The surface at issue was a patch where helices and strands meet on a glutaredoxin from Anaerococcus, with hydrophobic side chains lying among polar and charged ones. The binder was a nanobody.

The target sequence: MIEIFVSKLCPDCTEIIENYNNDSKNFQGCEIIDITDSMINLKRFLAYRDNFNAFEEKIKTNQVGIPVKITDKKEVEFL

The starting nanobody: EVQLLESGGGLVQPGGSLRLSCAASGFTISYYSMSWVRQAPGKGPEWVSGIKPFTDKTYYARSVKGRFTISRDNSKNTLYLQMNSLRAEDTAVYYCARTFSLLIGGEYKPRIEYRGQGTLVTVSS

The predicted pose of the binder on its target:
């Protein structure tokens, strides 16, 4: 299971969002979650951000930590 | 089953060019960080170039920047390395790898999850 957390407000997410909108079959099997679309999406992201050591540098430097790929609810890879 | 199959290696003169290909199966190449890693005779592995998942962001080791270009074709599930201005020190076995991208201290340091058997590039006059 692959979760990709983005925001339409984040300039670094623009390419990913455009690629998804233009060719969603390359994202088949991925869930794209815009953290600024709803409080539910934001809380879902923060459950990872607040509890995973991979986000420590992002938090320390006042970064949100997106765009980010989460695999199987445990592996974190910043995009 | 994850498989990576490299091809395109060979003998080339200094200053020449080669294009390496890597056919991937068992996974969707655009979902993962992909890299080229090389190993010269008698030396340890050296990361050469990488491309991030879901974007076309690319990264290069200083020794190859400006000479090598990584790319992928998602419709063919294939990774490429275009190598130009080849030098004798580029002689190595080149491996295609699925990697986990890490930035440590601002430096790109990928962890290898899978790699292929490699393709030999020999740069010699």
């Amino acid at each position: 299971m692959i979760e990709i957390f983005v925001s339409k407000l984040c300039p670094d997410c623009t390419e990913i969002i455009e690629n998804y909108n233009n060719d969603s079959k390359n994202f088949q099997g991925c869930e794209i979650i815009d953290i600024t679309d709803s409080m539910i999406n934001l809380k879902r992201f923060l459950a990872y951000r607040d509890n995973f050591n991979a986000f420590e540098e992002k938090i320390k430097t006042n970064q949100v930590g997106i765009p980010v790929k989460i695999t199987d609810k445990k592996e974190v890879e910043f995009l | 089953e994850v498989q990576l199959l490299e091809s395109g290696g060979g003998l080339v003169q200094p200053g020449g060019s080669l294009r390496l290909s890597c056919a991937a199966s068992g996974f969707t190449i655009s979902y993962y960080s992909m890299s080229w890693v090389r190993q010269a005779p008698g030396k340890g592995p050296e990361w050469v170039s990488g491309i991030k998942p879901f974007t076309d962001k690319t990264y290069y080791a200083r020794s190859v920047k400006g000479r090598f270009t990584i790319s992928r074709d998602n419709s063919k599930n294939t990774l490429y390395l275009q190598m130009n201005s080849l030098r004798a020190e580029d002689t190595a076995v080149y491996y295609c790898a699925r990697t986990f991208s890490l930035l440590i201290g601002g430096e790109y340091k990928p962890r290898i999850e899978y790699r292929g058997q490699g393709t030999l590039v020999t740069v010699s006059s």

All the structures and outcomes here were predicted, and none was measured. Residues were numbered sequentially along each chain, and each mutant was made from the best design so far, the parent sequence.

## Mutant 1: K52R+F100L

Predicted binding to the target after K52R+F100L was unchanged. The starting nanobody had no reliable placement on the target, and swapping a basic residue in CDR2 while removing a ring from CDR3 did not supply one.

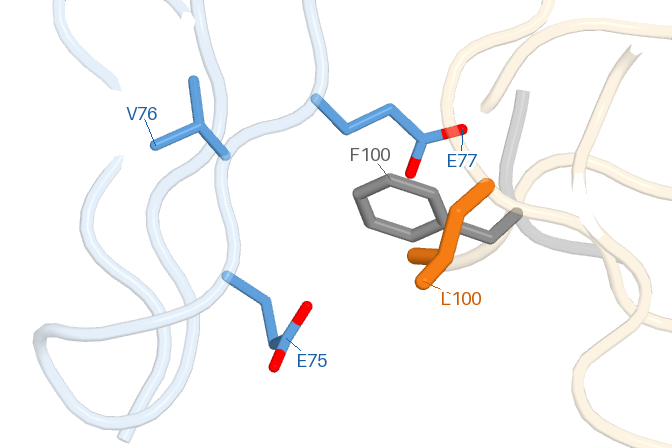
F100L is shown with the old side chain gray, the new one orange, and target residues E75, V76 and E77 blue. In every panel, a dashed line is a polar contact in that particular model; the description keeps to bonds found in a majority of the models.

## Mutant 2: P53A+F100L

The computation for P53A+F100L gave unaltered binding. Pairing the same leucine with removal of a rigid CDR2 proline still left the complex undefined, so the starting sequence remained the parent.

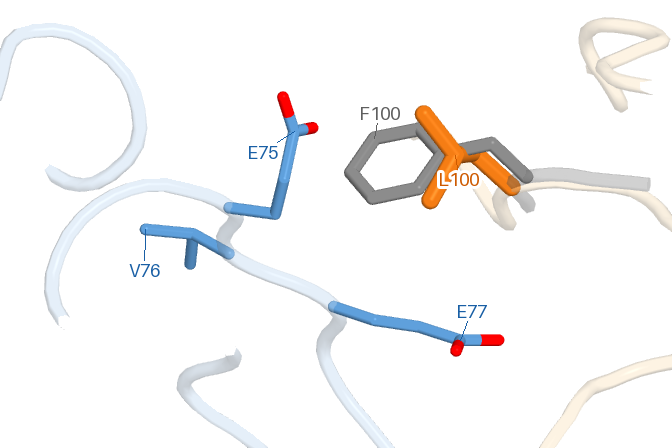
F100L appears beside target residues E75, V76 and E77.

## Mutant 3: F100V

Predicted affinity for the F100V variant went up. The nanobody now docked convincingly, with V100 against the target's E75. A short, branched side chain may have fitted this strand better than phenylalanine or leucine. This became the parent sequence.

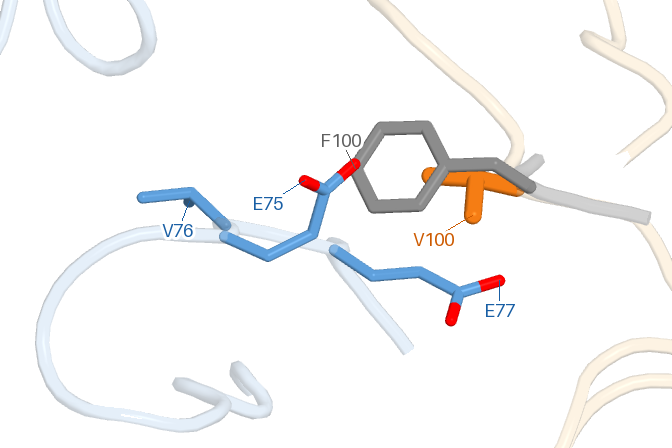
F100V is shown with target residues E75, V76 and E77.

## Mutant 4: F54G

Modelled binding after F54G was reduced. This CDR2 ring had nestled among the target's I4, F27, C30 and K69, while its backbone hydrogen-bonded to N19. Glycine presumably left that largely hydrophobic site empty, and the docking became uncertain.

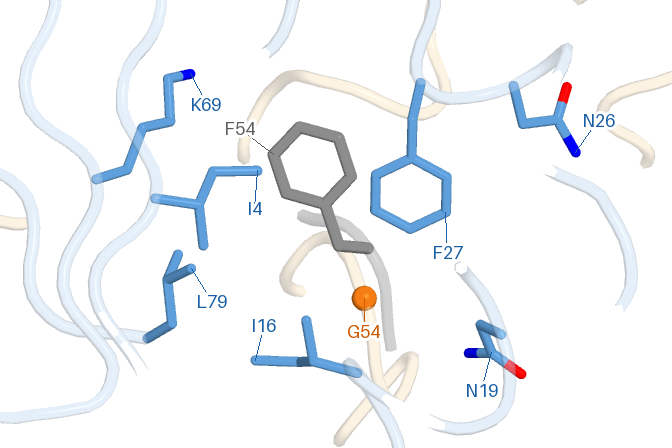
F54G is laid onto the parent's pose, near target residues I4, N19, F27 and K69.

## Mutant 5: T28N+Y31N+P110A

Tighter binding was computed for T28N+Y31N+P110A. In CDR1, N28 brushed the target's K25 and N26, where threonine had made no lasting contact. N31 gave up tyrosine's packing against target N26, F27 and C30, but kept I2 and the hydrogen bonds to Q28 and K69. Position 110 in CDR3 stayed off the interface.

Elsewhere, the binder's S33 gained a hydrogen bond to target E77, while F54 and L103 reached target L79 and F78, respectively. All three replacements were carried forward, their separate contributions unknown.

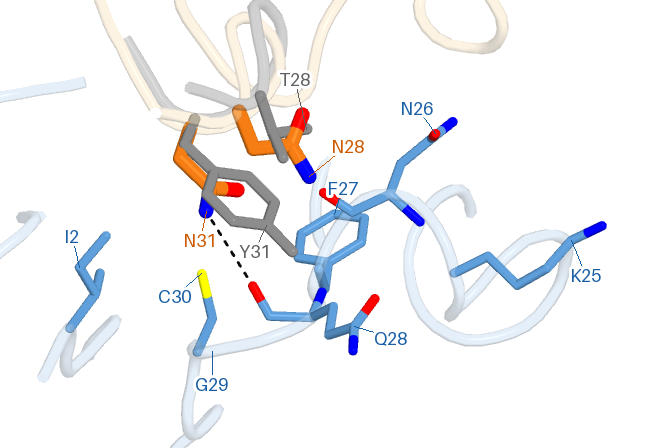
Y31N+T28N is shown with target I2 and the stretch from K25 to C30.

## Mutant 6: L102Y

Predicted affinity for the L102Y variant rose. Leucine had grazed the target's E75 and V76, and tyrosine grazed only E75. Its CDR3 neighbours changed too: S101 gained a hydrogen bond to target E77, and L103 left target F78. The benefit may therefore have been indirect, through loop shape. Y102 joined the parent sequence.

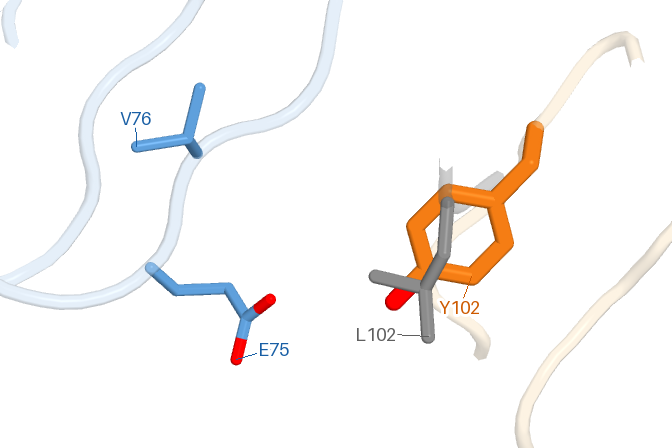
L102Y appears beside target residues E75 and V76.

## Mutant 7: I29F+I104E

Binding after I29F+I104E was predicted to improve. Neither position, in CDR1 or CDR3, held a steady contact before or after, so direct contacts did not explain the gain. The binder's N28 did acquire a hydrogen bond to the backbone of target Q28, perhaps through a shift in CDR1. Both replacements were kept.

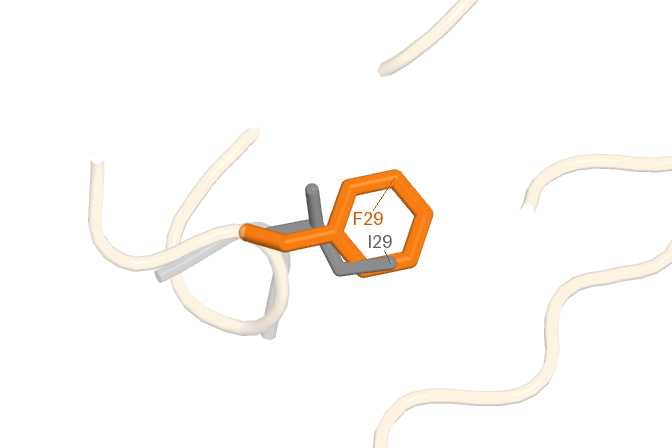
I29F is shown with no target residue close enough to draw.

## Mutant 8: N28T+N31Y+E104T

The computation for N28T+N31Y+E104T gave much weaker binding. T28 lost the hydrogen bond to the target's Q28 backbone. Y31 still lay against target I2 and C30, but bonded to the backbone of Q28 instead of N26, and the neighbouring Y32 lost its hold on I2. Position 104 remained out of contact. The asparagines seemed to suit this loop better, though no replacement was isolated, and the parent sequence stayed.

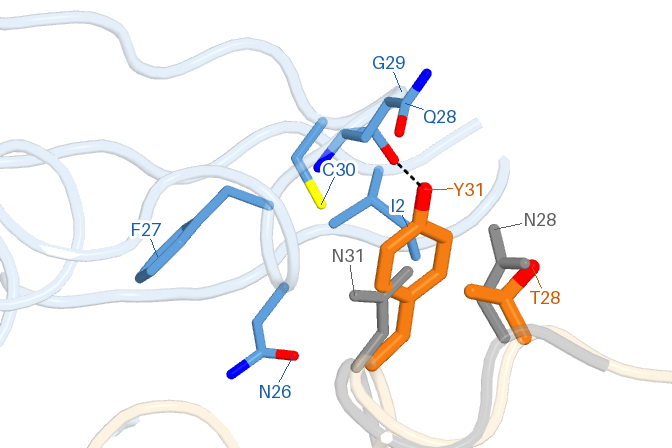
N31Y+N28T is shown with target residues I2, N26, Q28 and C30.

## Mutant 9: N31L+F54L

Predicted affinity for the N31L+F54L variant went down. L31 preserved the packing but could not make asparagine's hydrogen bond to the target's N26 backbone. L54 touched target I16 and F27, giving up I4, C30 and L79, and may have filled the site less fully. The binder's K52 and T55 picked up L79, but the mutant was set aside.

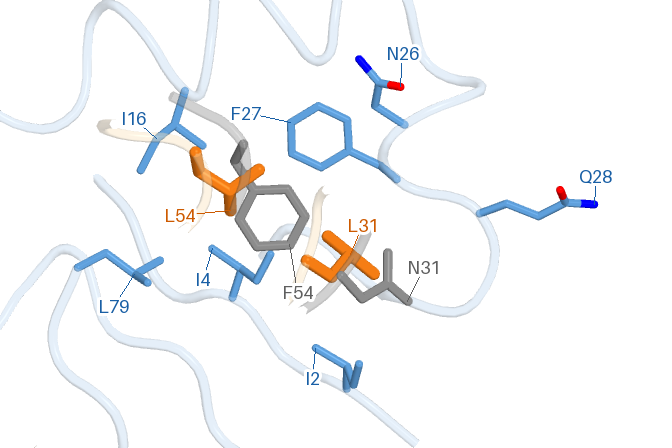
N31L+F54L appears among target residues I2, I4, I16, N26, F27 and L79.

## Mutant 10: F54K

Modelled binding after F54K was sharply reduced. The ring had rested against the target's I4, F27, C30 and L79, and with lysine no dependable complex emerged. Burying a charge among such nonpolar neighbours was probably too costly.

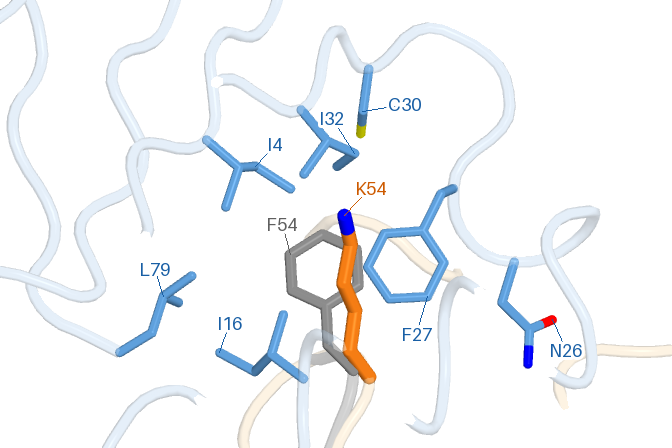
F54K is laid onto the parent's pose, among target residues I4, F27, C30 and L79.

## Mutant 11: F54Y+K57Y

Far weaker binding was computed for F54Y+K57Y, and the placement again became uncertain. The binder's K57 had made no lasting contact, so suspicion fell on the hydroxyl added at position 54, in hydrophobic surroundings. An effect of Y57 on CDR2 could not be excluded.

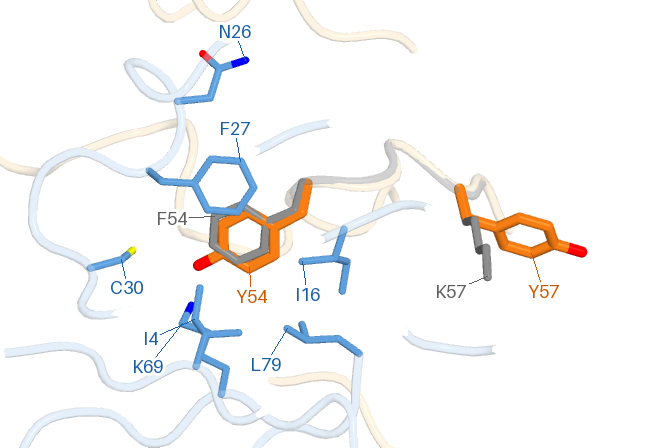
F54Y+K57Y is laid onto the parent's pose, near target residues I4, F27, C30 and L79.

## Mutant 12: T55Y+S101K

Predicted affinity for the T55Y+S101K variant fell steeply. In CDR2, Y55 kept threonine's contacts with target E15 and I16 and added packing and a hydrogen bond at L79. K101 retained only its backbone bond to target E77, and the binder's Y32 lost target I2. Despite new contacts elsewhere, the bulkier residues may have shifted the nanobody unfavorably.

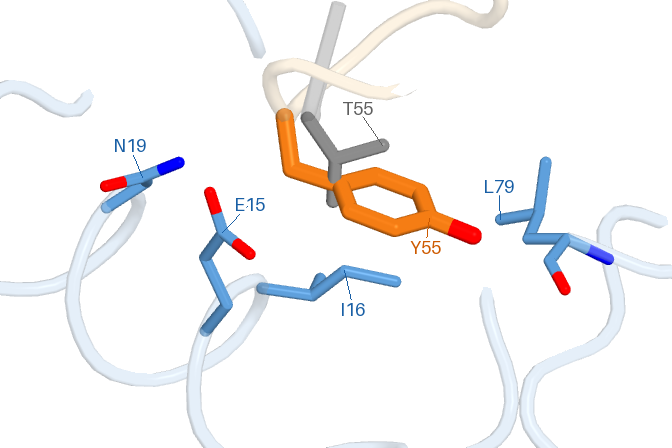
T55Y is shown with target residues E15, I16, N19 and L79.

## Mutant 13: T55V

Expected binding after T55V was about the same. Valine, similar to threonine in shape, covered the same target helix residues, E15 and I16, suggesting that the hydroxyl was dispensable. A new backbone hydrogen bond from the binder's D56 to E15 brought no evident gain, and threonine stayed.

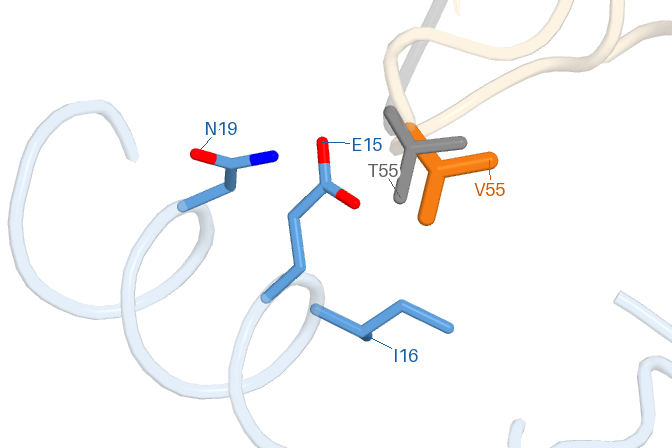
T55V appears beside target residues E15, I16 and N19.

## Mutant 14: S101G

The computation for S101G gave essentially unaltered binding. Glycine lost serine's side-chain hydrogen bond to the target's E77 but kept the backbone one. Losing that side-chain bond was therefore unlikely to explain the T55Y+S101K result alone. The parent sequence kept serine.

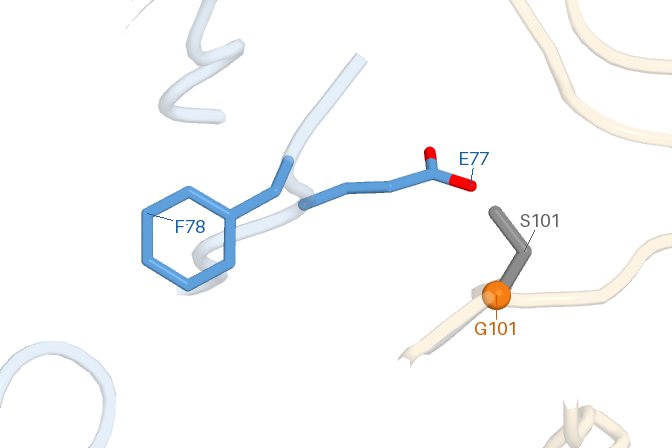
S101G is shown with target residues E77 and F78.

## Mutant 15: S30H

Predicted affinity for the S30H variant dropped greatly. Serine had hydrogen-bonded to the target's N26 backbone, whereas histidine merely leaned on that residue. Further along CDR1, N31 lost its bond to target N26 and its contact with C30, and Y32 lost target I2. The ring was probably too large for this close approach.

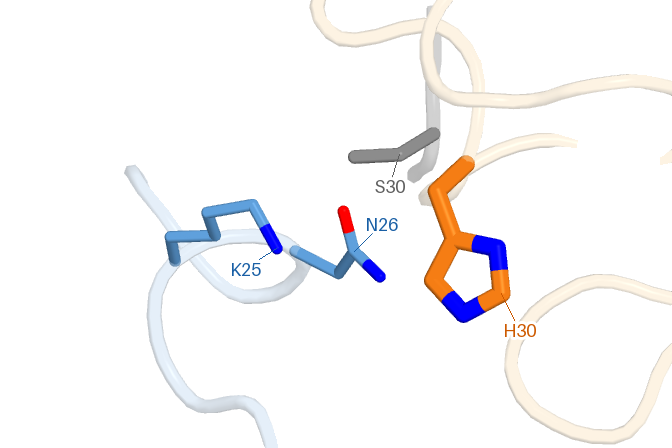
S30H appears beside target residues K25 and N26.

## Mutant 16: N31T

Modelled binding after N31T was unchanged. Threonine traded target I2 for F27, kept C30 and the backbone bond to K69, and lost the bond to N26. A small polar residue apparently sufficed without that bond, but the parent sequence retained asparagine.

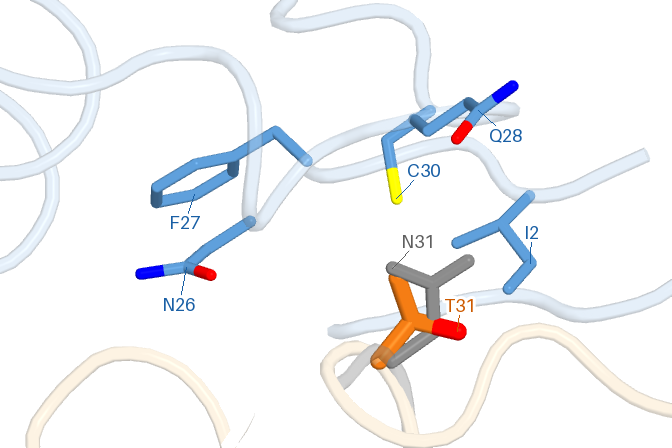
N31T is shown with target residues I2, N26, F27 and C30.

## Mutant 17: Y32N

Weaker binding was computed for Y32N. Tyrosine had covered the target's I2, while the shorter asparagine only skimmed K69, and the binder's N31 lost its bond to target N26. The ring likely provided useful hydrophobic contact and helped position CDR1.

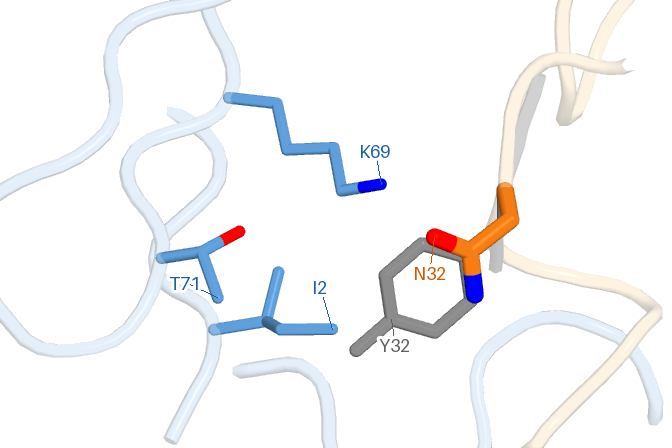
Y32N appears with target residues I2, K69 and T71.

## Mutant 18: F54M

Predicted affinity for the F54M variant went far down. Methionine kept target I4, F27 and L79 and the backbone bond to N19, exchanging C30 for I16, while the binder's N31 and framework N74 lost contacts with target N26. These modest changes hardly explained so large a drop; perhaps a flexible chain could not match a flat, rigid ring.

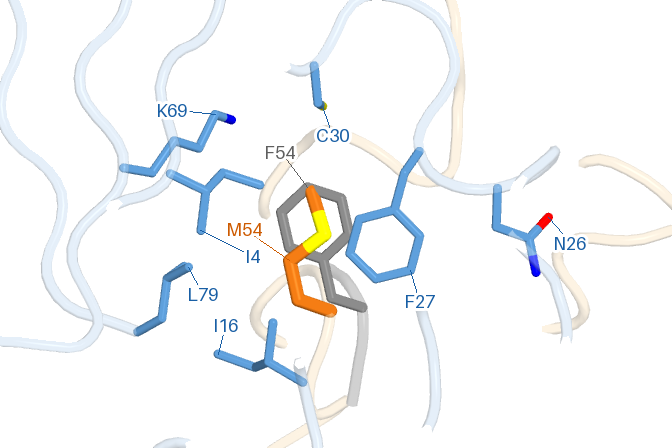
F54M is shown among target residues I4, I16, F27, C30 and L79.

## The resulting design

The best design was mutant 7, carrying T28N+I29F+Y31N+F100V+L102Y+I104E+P110A, with predicted binding far better than at the start.

Its sequence: EVQLLESGGGLVQPGGSLRLSCAASGFNFSNYSMSWVRQAPGKGPEWVSGIKPFTDKTYYARSVKGRFTISRDNSKNTLYLQMNSLRAEDTAVYYCARTVSYLEGGEYKARIEYRGQGTLVTVSS

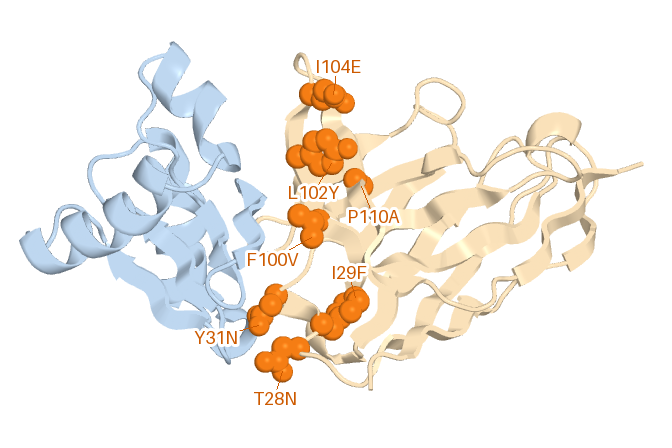
The final complex is shown with the target pale blue, the binder pale orange, and side chains that differ from the start as orange spheres.

So what did this target want? Most clearly, the predictions favored phenylalanine at binder position 54, against the target's I4, F27, C30 and L79. Every mutant that replaced it fared worse. Beside it, compact threonine or valine at 55 suited the target helix.

In CDR1, they favored small polar residues along the target's backbone from N26 to Q28: asparagine at 28, serine at 30, and asparagine or threonine at 31. These were followed by tyrosine at 32, over target I2. In CDR3, they favored valine at 100, against target E75 and E77, and tyrosine at 102, while either serine or glycine at 101 supplied the backbone bond to E77.

The predictions argued against a charge, a gap or a flexible chain at 54, bulk at 30, and loss of the ring at 32. Larger residues at 55 and 101 together also fared poorly, even though they added contacts.